# Nanobody binding to an ArnR1-like winged helix-turn-helix protein

The target is an ArnR1-like winged helix-turn-helix domain-containing protein from the archaeon Aeropyrum. The sequence used here may be a single domain of it.

Target sequence: MARELENCMHVLRVVSILDGERMETIVNAAPAFGIGRGDINDCLGLLAASGLIRLCKGRVRITWSGREKLQRLLEGKLAPKGNSSRSST

The site is mostly helical. Helices supply target R13, S16, I17 and L18, target A29, A32 and F33, and a stretch containing target R67, Q71, L74, E75, K77 and L78. Loops add target D19, E21 and R22, and strands add target R59 and R61.

Starting nanobody: QVQLVESGGGLVQAGGSLRLSCAASGFTSRIADTAWYRQAPGKEREWVAAILGFDSDTKYADSVKGRFTISRDNAKNTVYLQMNSLKPEDTAVYYCYVSTRDRYWGQGTQVTVSA

All binding outcomes described here, like the structures, come from computation rather than measurement. Each mutant is built from and compared with the reference, meaning the best design so far. Target residues are always labelled as such, and all other residues belong to the binder.

## CDR2 and CDR3 along the target helix from R13 to I17

The first mutant combines L52D, Y97I and D102K. In CDR2, L52 rests against target R13. In CDR3, Y97 hydrogen bonds to the backbone of target S16 and lies against target I17, while D102 only grazes target R67. Calculations indicate that the combination strongly disfavors complex formation. No reliable binding arrangement emerges. Isoleucine cannot make the tyrosine's hydrogen bond and aspartate lacks leucine's nonpolar surface, but the loss cannot be assigned to any one change.

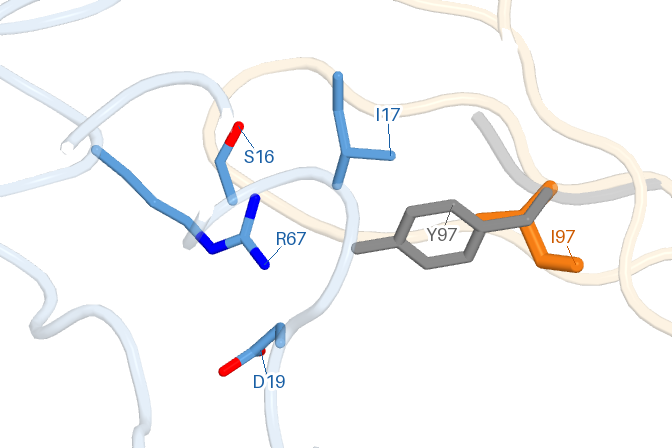
Y97I laid onto the earlier design's pose, with the old side chain in gray, the new one in orange and target S16, I17, D19 and R67 in blue. Throughout, dashed lines are the polar contacts of just the one model drawn; a bond that most other predictions lack is treated as absent in the text.

The next mutant pairs F54Y in CDR2 with S99Q in CDR3. F54 touches target L78, and S99 hydrogen bonds to target S16, including its backbone, and to target R67. The predicted summary for the pair is a setback. Y54 contacts target K77 and L78, while Q99 leans on target S16 without any of serine's hydrogen bonds. A backbone bond to target R67 also shifts from T100 to R101. The lost serine bonds are a plausible cause, though this mutant does not separate the changes.

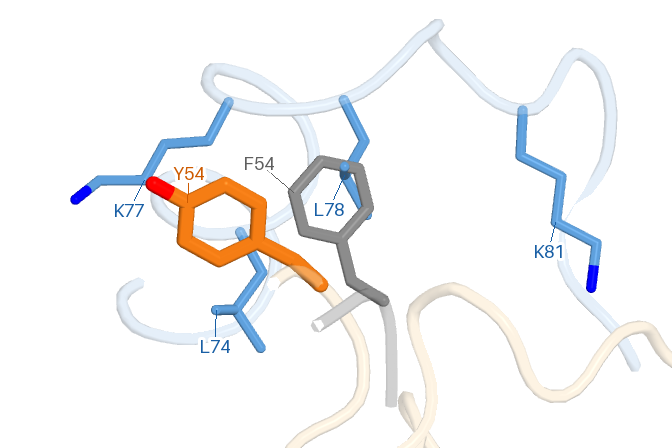
F54Y beside target L74, K77, L78 and K81.

S99L alone replaces the same serine, the partner of target S16 and R67. What it does in the model is sharply reduce binding. The nanobody can no longer be placed with confidence. Leucine is larger and has no hydroxyl, which suggests that this position needs hydrogen bonding, a compact shape or both.

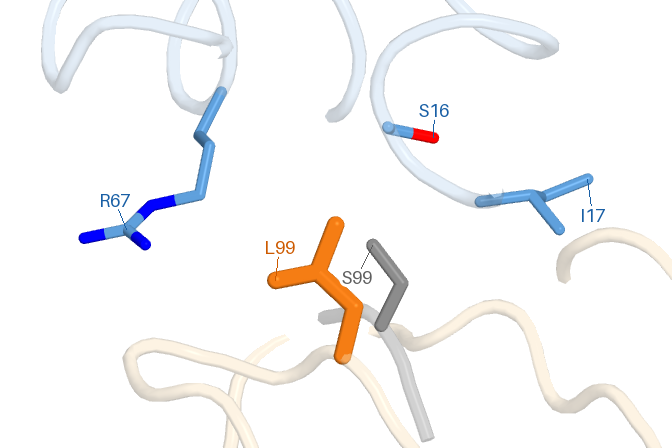
S99L with target S16, I17 and R67.

Y97W and R101K both alter CDR3, where Y97 meets target S16 and I17 and R101 lies along target Q71. With these changes built in, the target is expected to find the binder a looser partner. The modelled complex is too uncertain to read contacts from. Lysine preserves the charge at 101, whereas tryptophan enlarges the ring at 97 and drops its hydroxyl, so a poor fit there is one possibility.

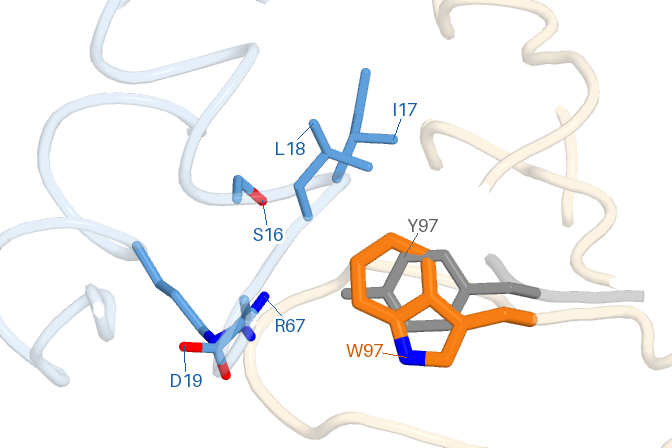
Y97W among target S16, I17, L18, D19 and R67.

L52P puts proline in place of the CDR2 leucine that contacts target R13. Calculations indicate that this disfavors complex formation, and they give no dependable pose. Proline has a shorter reach and restricts the backbone, so it may give up the contact or distort the start of the loop.

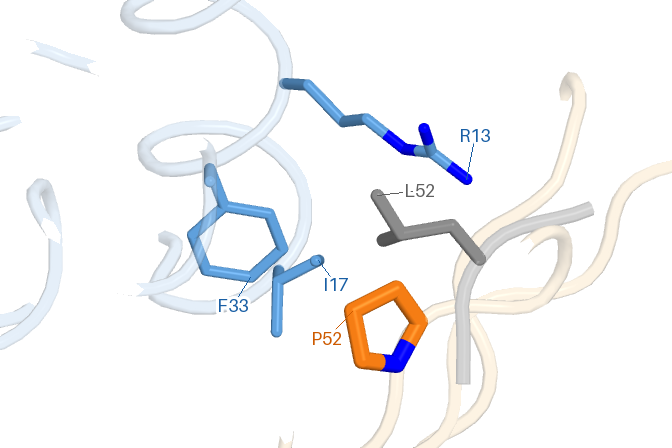
L52P near target R13, I17 and F33.

Another mutant carries R30E, Y97T and R101P. R30 in CDR1 brushes target L78, Y97 engages target S16 and I17, and R101 touches target Q71. In summary, the prediction is a setback. With no trustworthy complex to inspect, the cause stays open. Threonine may be too short to stand in for tyrosine, proline may bend CDR3, and the charge reversal at 30 may also matter.

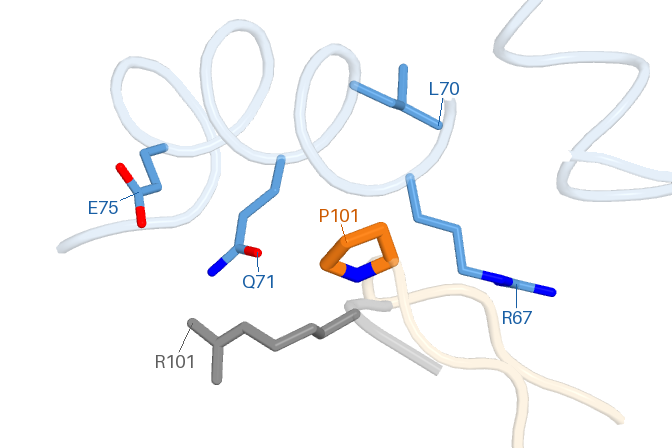
R101P with target R67, L70, Q71 and E75.

L52S exchanges the leucine against target R13 for a small polar residue. Its computed effect is to reduce binding greatly, and the binder finds no well-defined placement. Serine and proline both remove leucine's branched hydrocarbon, so a reasonable inference is that target R13, whose side chain has a nonpolar stem, benefits from that cover.

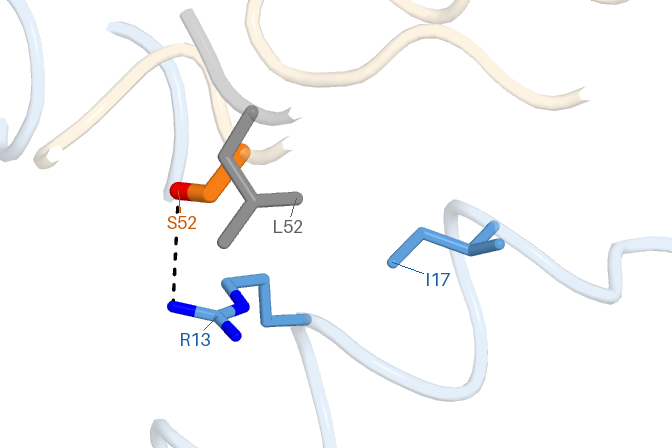
L52S beside target R13 and I17.

S99T adds a methyl group to the serine that bonds to target S16 and R67. If this change is made, the target is predicted to find the binder a tighter partner. T99 keeps all of serine's hydrogen bonds and also nestles against target S16 and I17. Unlike glutamine or leucine, threonine holds a hydroxyl close to the backbone, which probably lets it add packing without sacrificing polar contacts. This mutant replaces the starting design as the reference.

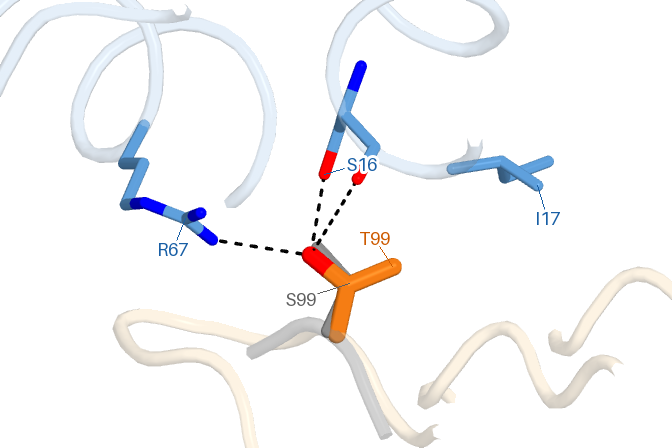
S99T with target S16, I17 and R67.

## The loops facing target R67 to L78

F54Y, now on its own, adds a hydroxyl to the CDR2 ring that touches target L78. Calculations indicate that it favors complex formation, and it is carried forward. Y54 touches the same leucine, so the contacts do not explain the gain. The result does point to S99Q as the likelier liability in the earlier pair, although the background now contains T99.

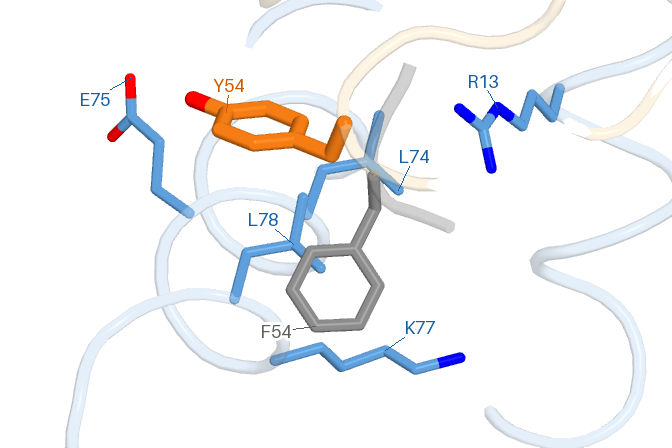
F54Y with target R13, L74, E75, K77 and L78.

I31L in CDR1 comes with T100G in CDR3. I31 touches target L78 in the starting design but has no stable contact in the current reference, and T100 bonds to target R67 through its backbone. The predicted summary is an improvement, and both changes join the reference. L31 reaches target E75 and L78, while G100 retains the backbone bond, which needs no side chain. Y54 gains a hydrogen bond to the backbone of target K77, and D102 loses a backbone bond to target R67. Leucine's shape may suit this helix better, or glycine may relax CDR3, but neither is tested alone.

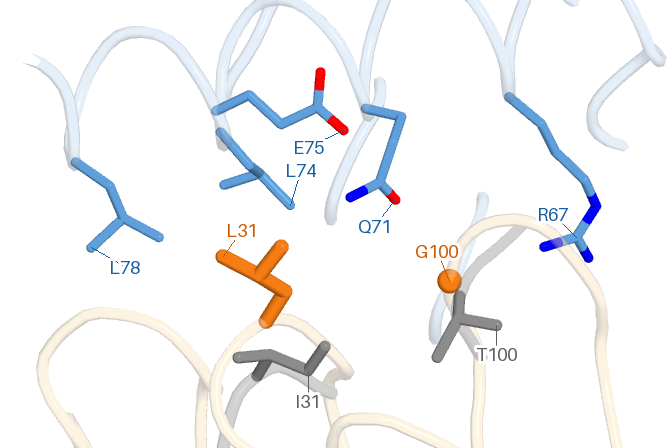
I31L and T100G along target R67, Q71, L74, E75 and L78.

## Around the charged target residues D19, E75 and R13

R103K changes a CDR3 residue that forms a salt bridge with target D19 while lying near the positive charges of target R61 and R67. What it does, by prediction, is leave binding about as it was, so the reference keeps R103. K103 holds the salt bridge and is no longer close to target R67, but remains near target R61. Any relief from repulsion appears too small to register.

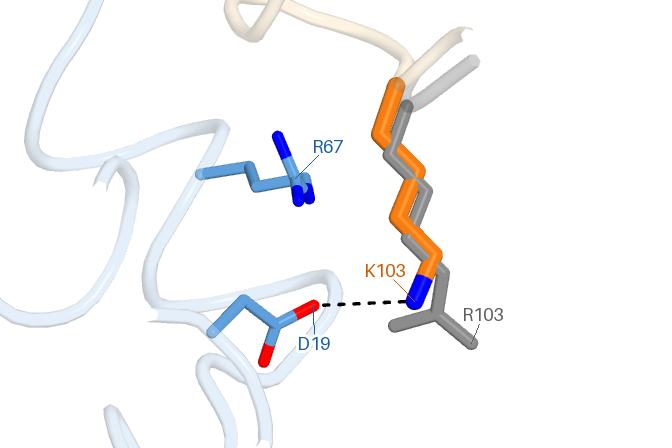
R103K with target D19 and R67.

R101T and D102Y alter neighbors in CDR3. In the reference, R101 forms salt bridges with target E68 and E75 and lies against target Q71, while D102 makes only glancing contact with target R67. The target is expected to find this mutant an essentially unchanged partner, and it is not adopted. Both new side chains settle against target W64, and Y54 loses its bond to the backbone of target K77. New packing on the tryptophan may offset the lost polar contacts.

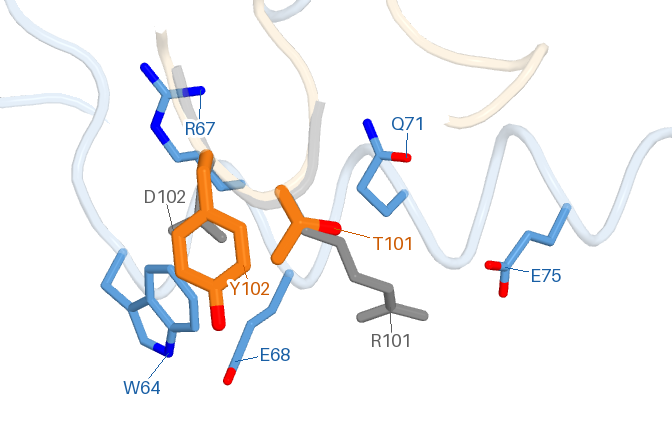
R101T and D102Y with target W64, R67, E68, Q71 and E75.

D33E is paired with Y97S. D33 in CDR1 forms a salt bridge with target R13 and presses against both it and target I17, and Y97 contacts target S16 and I17. Calculations indicate that the pair strongly disfavors complex formation. No credible docking arrangement results. Glutamate keeps the charge but may misplace it, while serine removes the aromatic ring. Every mutant that replaces Y97 fares worse, which suggests that tyrosine matters, though each also contains other changes.

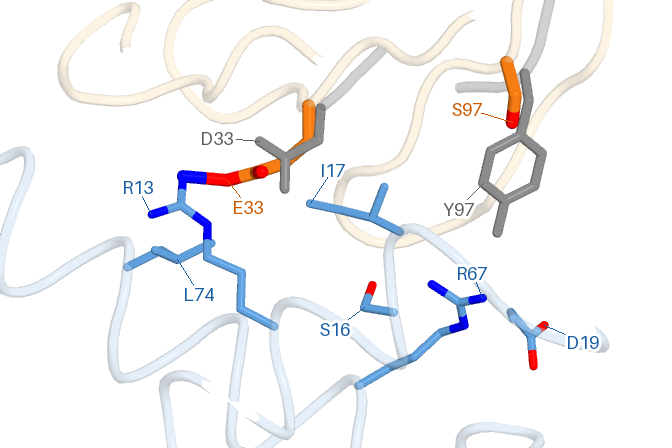
D33E and Y97S with target R13, S16, I17, D19, R67 and L74.

D55E lengthens a CDR2 acid that has no lasting contact with the target. In summary, it is a neutral change in the model, and the reference stands. E55 reaches target R13 to form a salt bridge, but the bond from Y54 to the backbone of target K77 disappears. These effects may cancel, or the new ion pair may simply be worth little in competition with water.

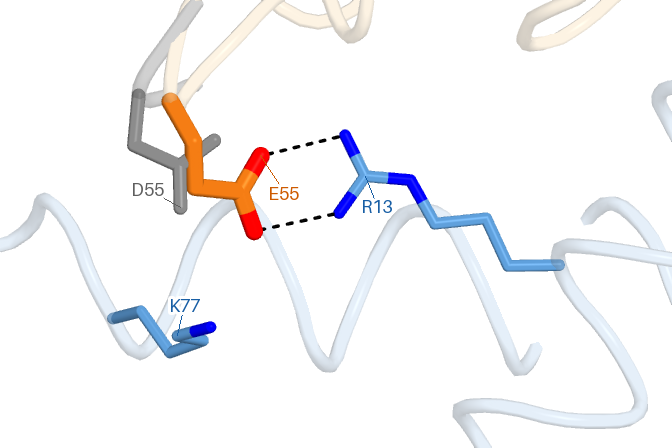
D55E near target R13 and K77.

Y54L is then combined with D55E and R103K. Y54 lies against target K77 and L78 and bonds to the backbone of the former, D55 has no regular partner, and R103 pairs with target D19. What the combination does is boost predicted binding, and it becomes the reference. L54 preserves the packing without the hydrogen bond, E55 pairs with target R13, and K103 keeps target D19 while avoiding target R67. Since D55E and R103K are each neutral alone, the gain may come from leucine or from the changes acting together. One reading is that L54 has no side-chain hydrogen bond to forfeit when E55 engages.

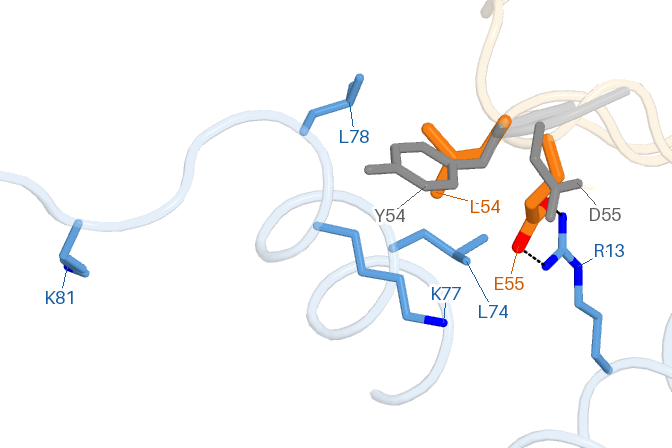
Y54L and D55E with target R13, L74, K77, L78 and K81.

## CDR3 between target S16 and Q71

The next mutant contains S29I, T99N and K103R. S29 in CDR1 makes no consistent contact, T99 bonds to target S16 and R67 and fits against target S16 and I17, and K103 pairs with target D19. With these changes, the target is predicted to find the binder a much looser partner, so none is kept. I29 still has no steady partner, and R103 retains the salt bridge but again approaches target R67. N99 keeps its packing on target S16 and the bond to that residue's backbone, but loses the other hydrogen bonds and the contact with target I17. L31 also parts from target L74 and E75. Disruption at 99 would fit the glutamine and leucine results, although it is not isolated here.

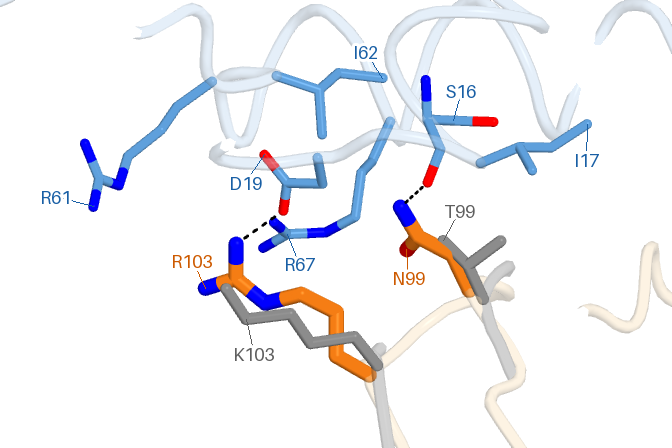
T99N and K103R with target S16, I17, D19, R61, I62 and R67.

R101G removes the side chain that lies along target Q71 and forms a salt bridge with target E75. Calculations indicate that this strongly disfavors complex formation, and R101 stays. G101 only skims target R67 and Q71. Elsewhere, T99 loses its bonds to target R67 and the backbone of target S16, K103 comes near target R67, and W47 leaves target A32, whose backbone gains a bond from K59. Because threonine is tolerated at 101 alongside Y102, the missing salt bridge is unlikely to be the whole explanation. Glycine next to G100 may leave CDR3 too flexible, with no substitute contact to steady it.

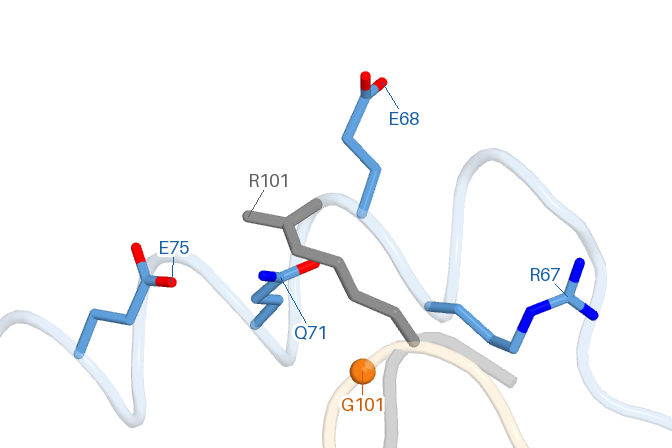
R101G with target R67, E68, Q71 and E75.

## The whole interface

The best design overall carries I31L, F54L, D55E, S99T, T100G and R103K relative to the start. It is predicted to bind far better than the starting nanobody, and its interface is modelled with confidence.

Final sequence: QVQLVESGGGLVQAGGSLRLSCAASGFTSRLADTAWYRQAPGKEREWVAAILGLESDTKYADSVKGRFTISRDNAKNTVYLQMNSLKPEDTAVYYCYVTGRDKYWGQGTQVTVSA

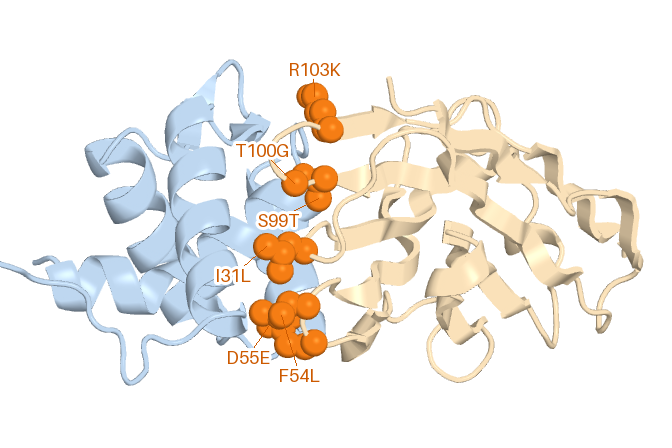
The whole final complex, with the target in pale blue, the binder in pale orange and the side chains that differ from the start as orange spheres.

The predictions favor a binder centered on target S16 and I17. Position 99 does best with a small hydroxyl-bearing side chain, especially threonine, which links target S16 and R67 while touching target I17. Tyrosine at 97 appears worth keeping for its ring and its hydrogen bond. Around target R13, the favored arrangement is leucine at 52 with the acids D33 and E55, although E55 brings no predicted gain alone.

Toward target L74 to L78, the best model uses nonpolar leucines at 31 and 54. Position 100 bonds through its backbone and accepts glycine. Position 101 seems to need a side chain that engages the target, either arginine on target Q71 and E75 or threonine, together with Y102, on target W64. Either lysine or arginine at 103 pairs with target D19. Several unvaried residues complete the modelled interface: Y37 and A50 at target I17, E44 at target R59, W47 on target L18, A32 and F33, and K59 on target F33.

The predictions argue against serine or proline at 52, leucine at 99 and glycine at 101. With less certainty, because the changes come in combinations, they also disfavor aspartate at 52, amide side chains at 99 and replacing Y97.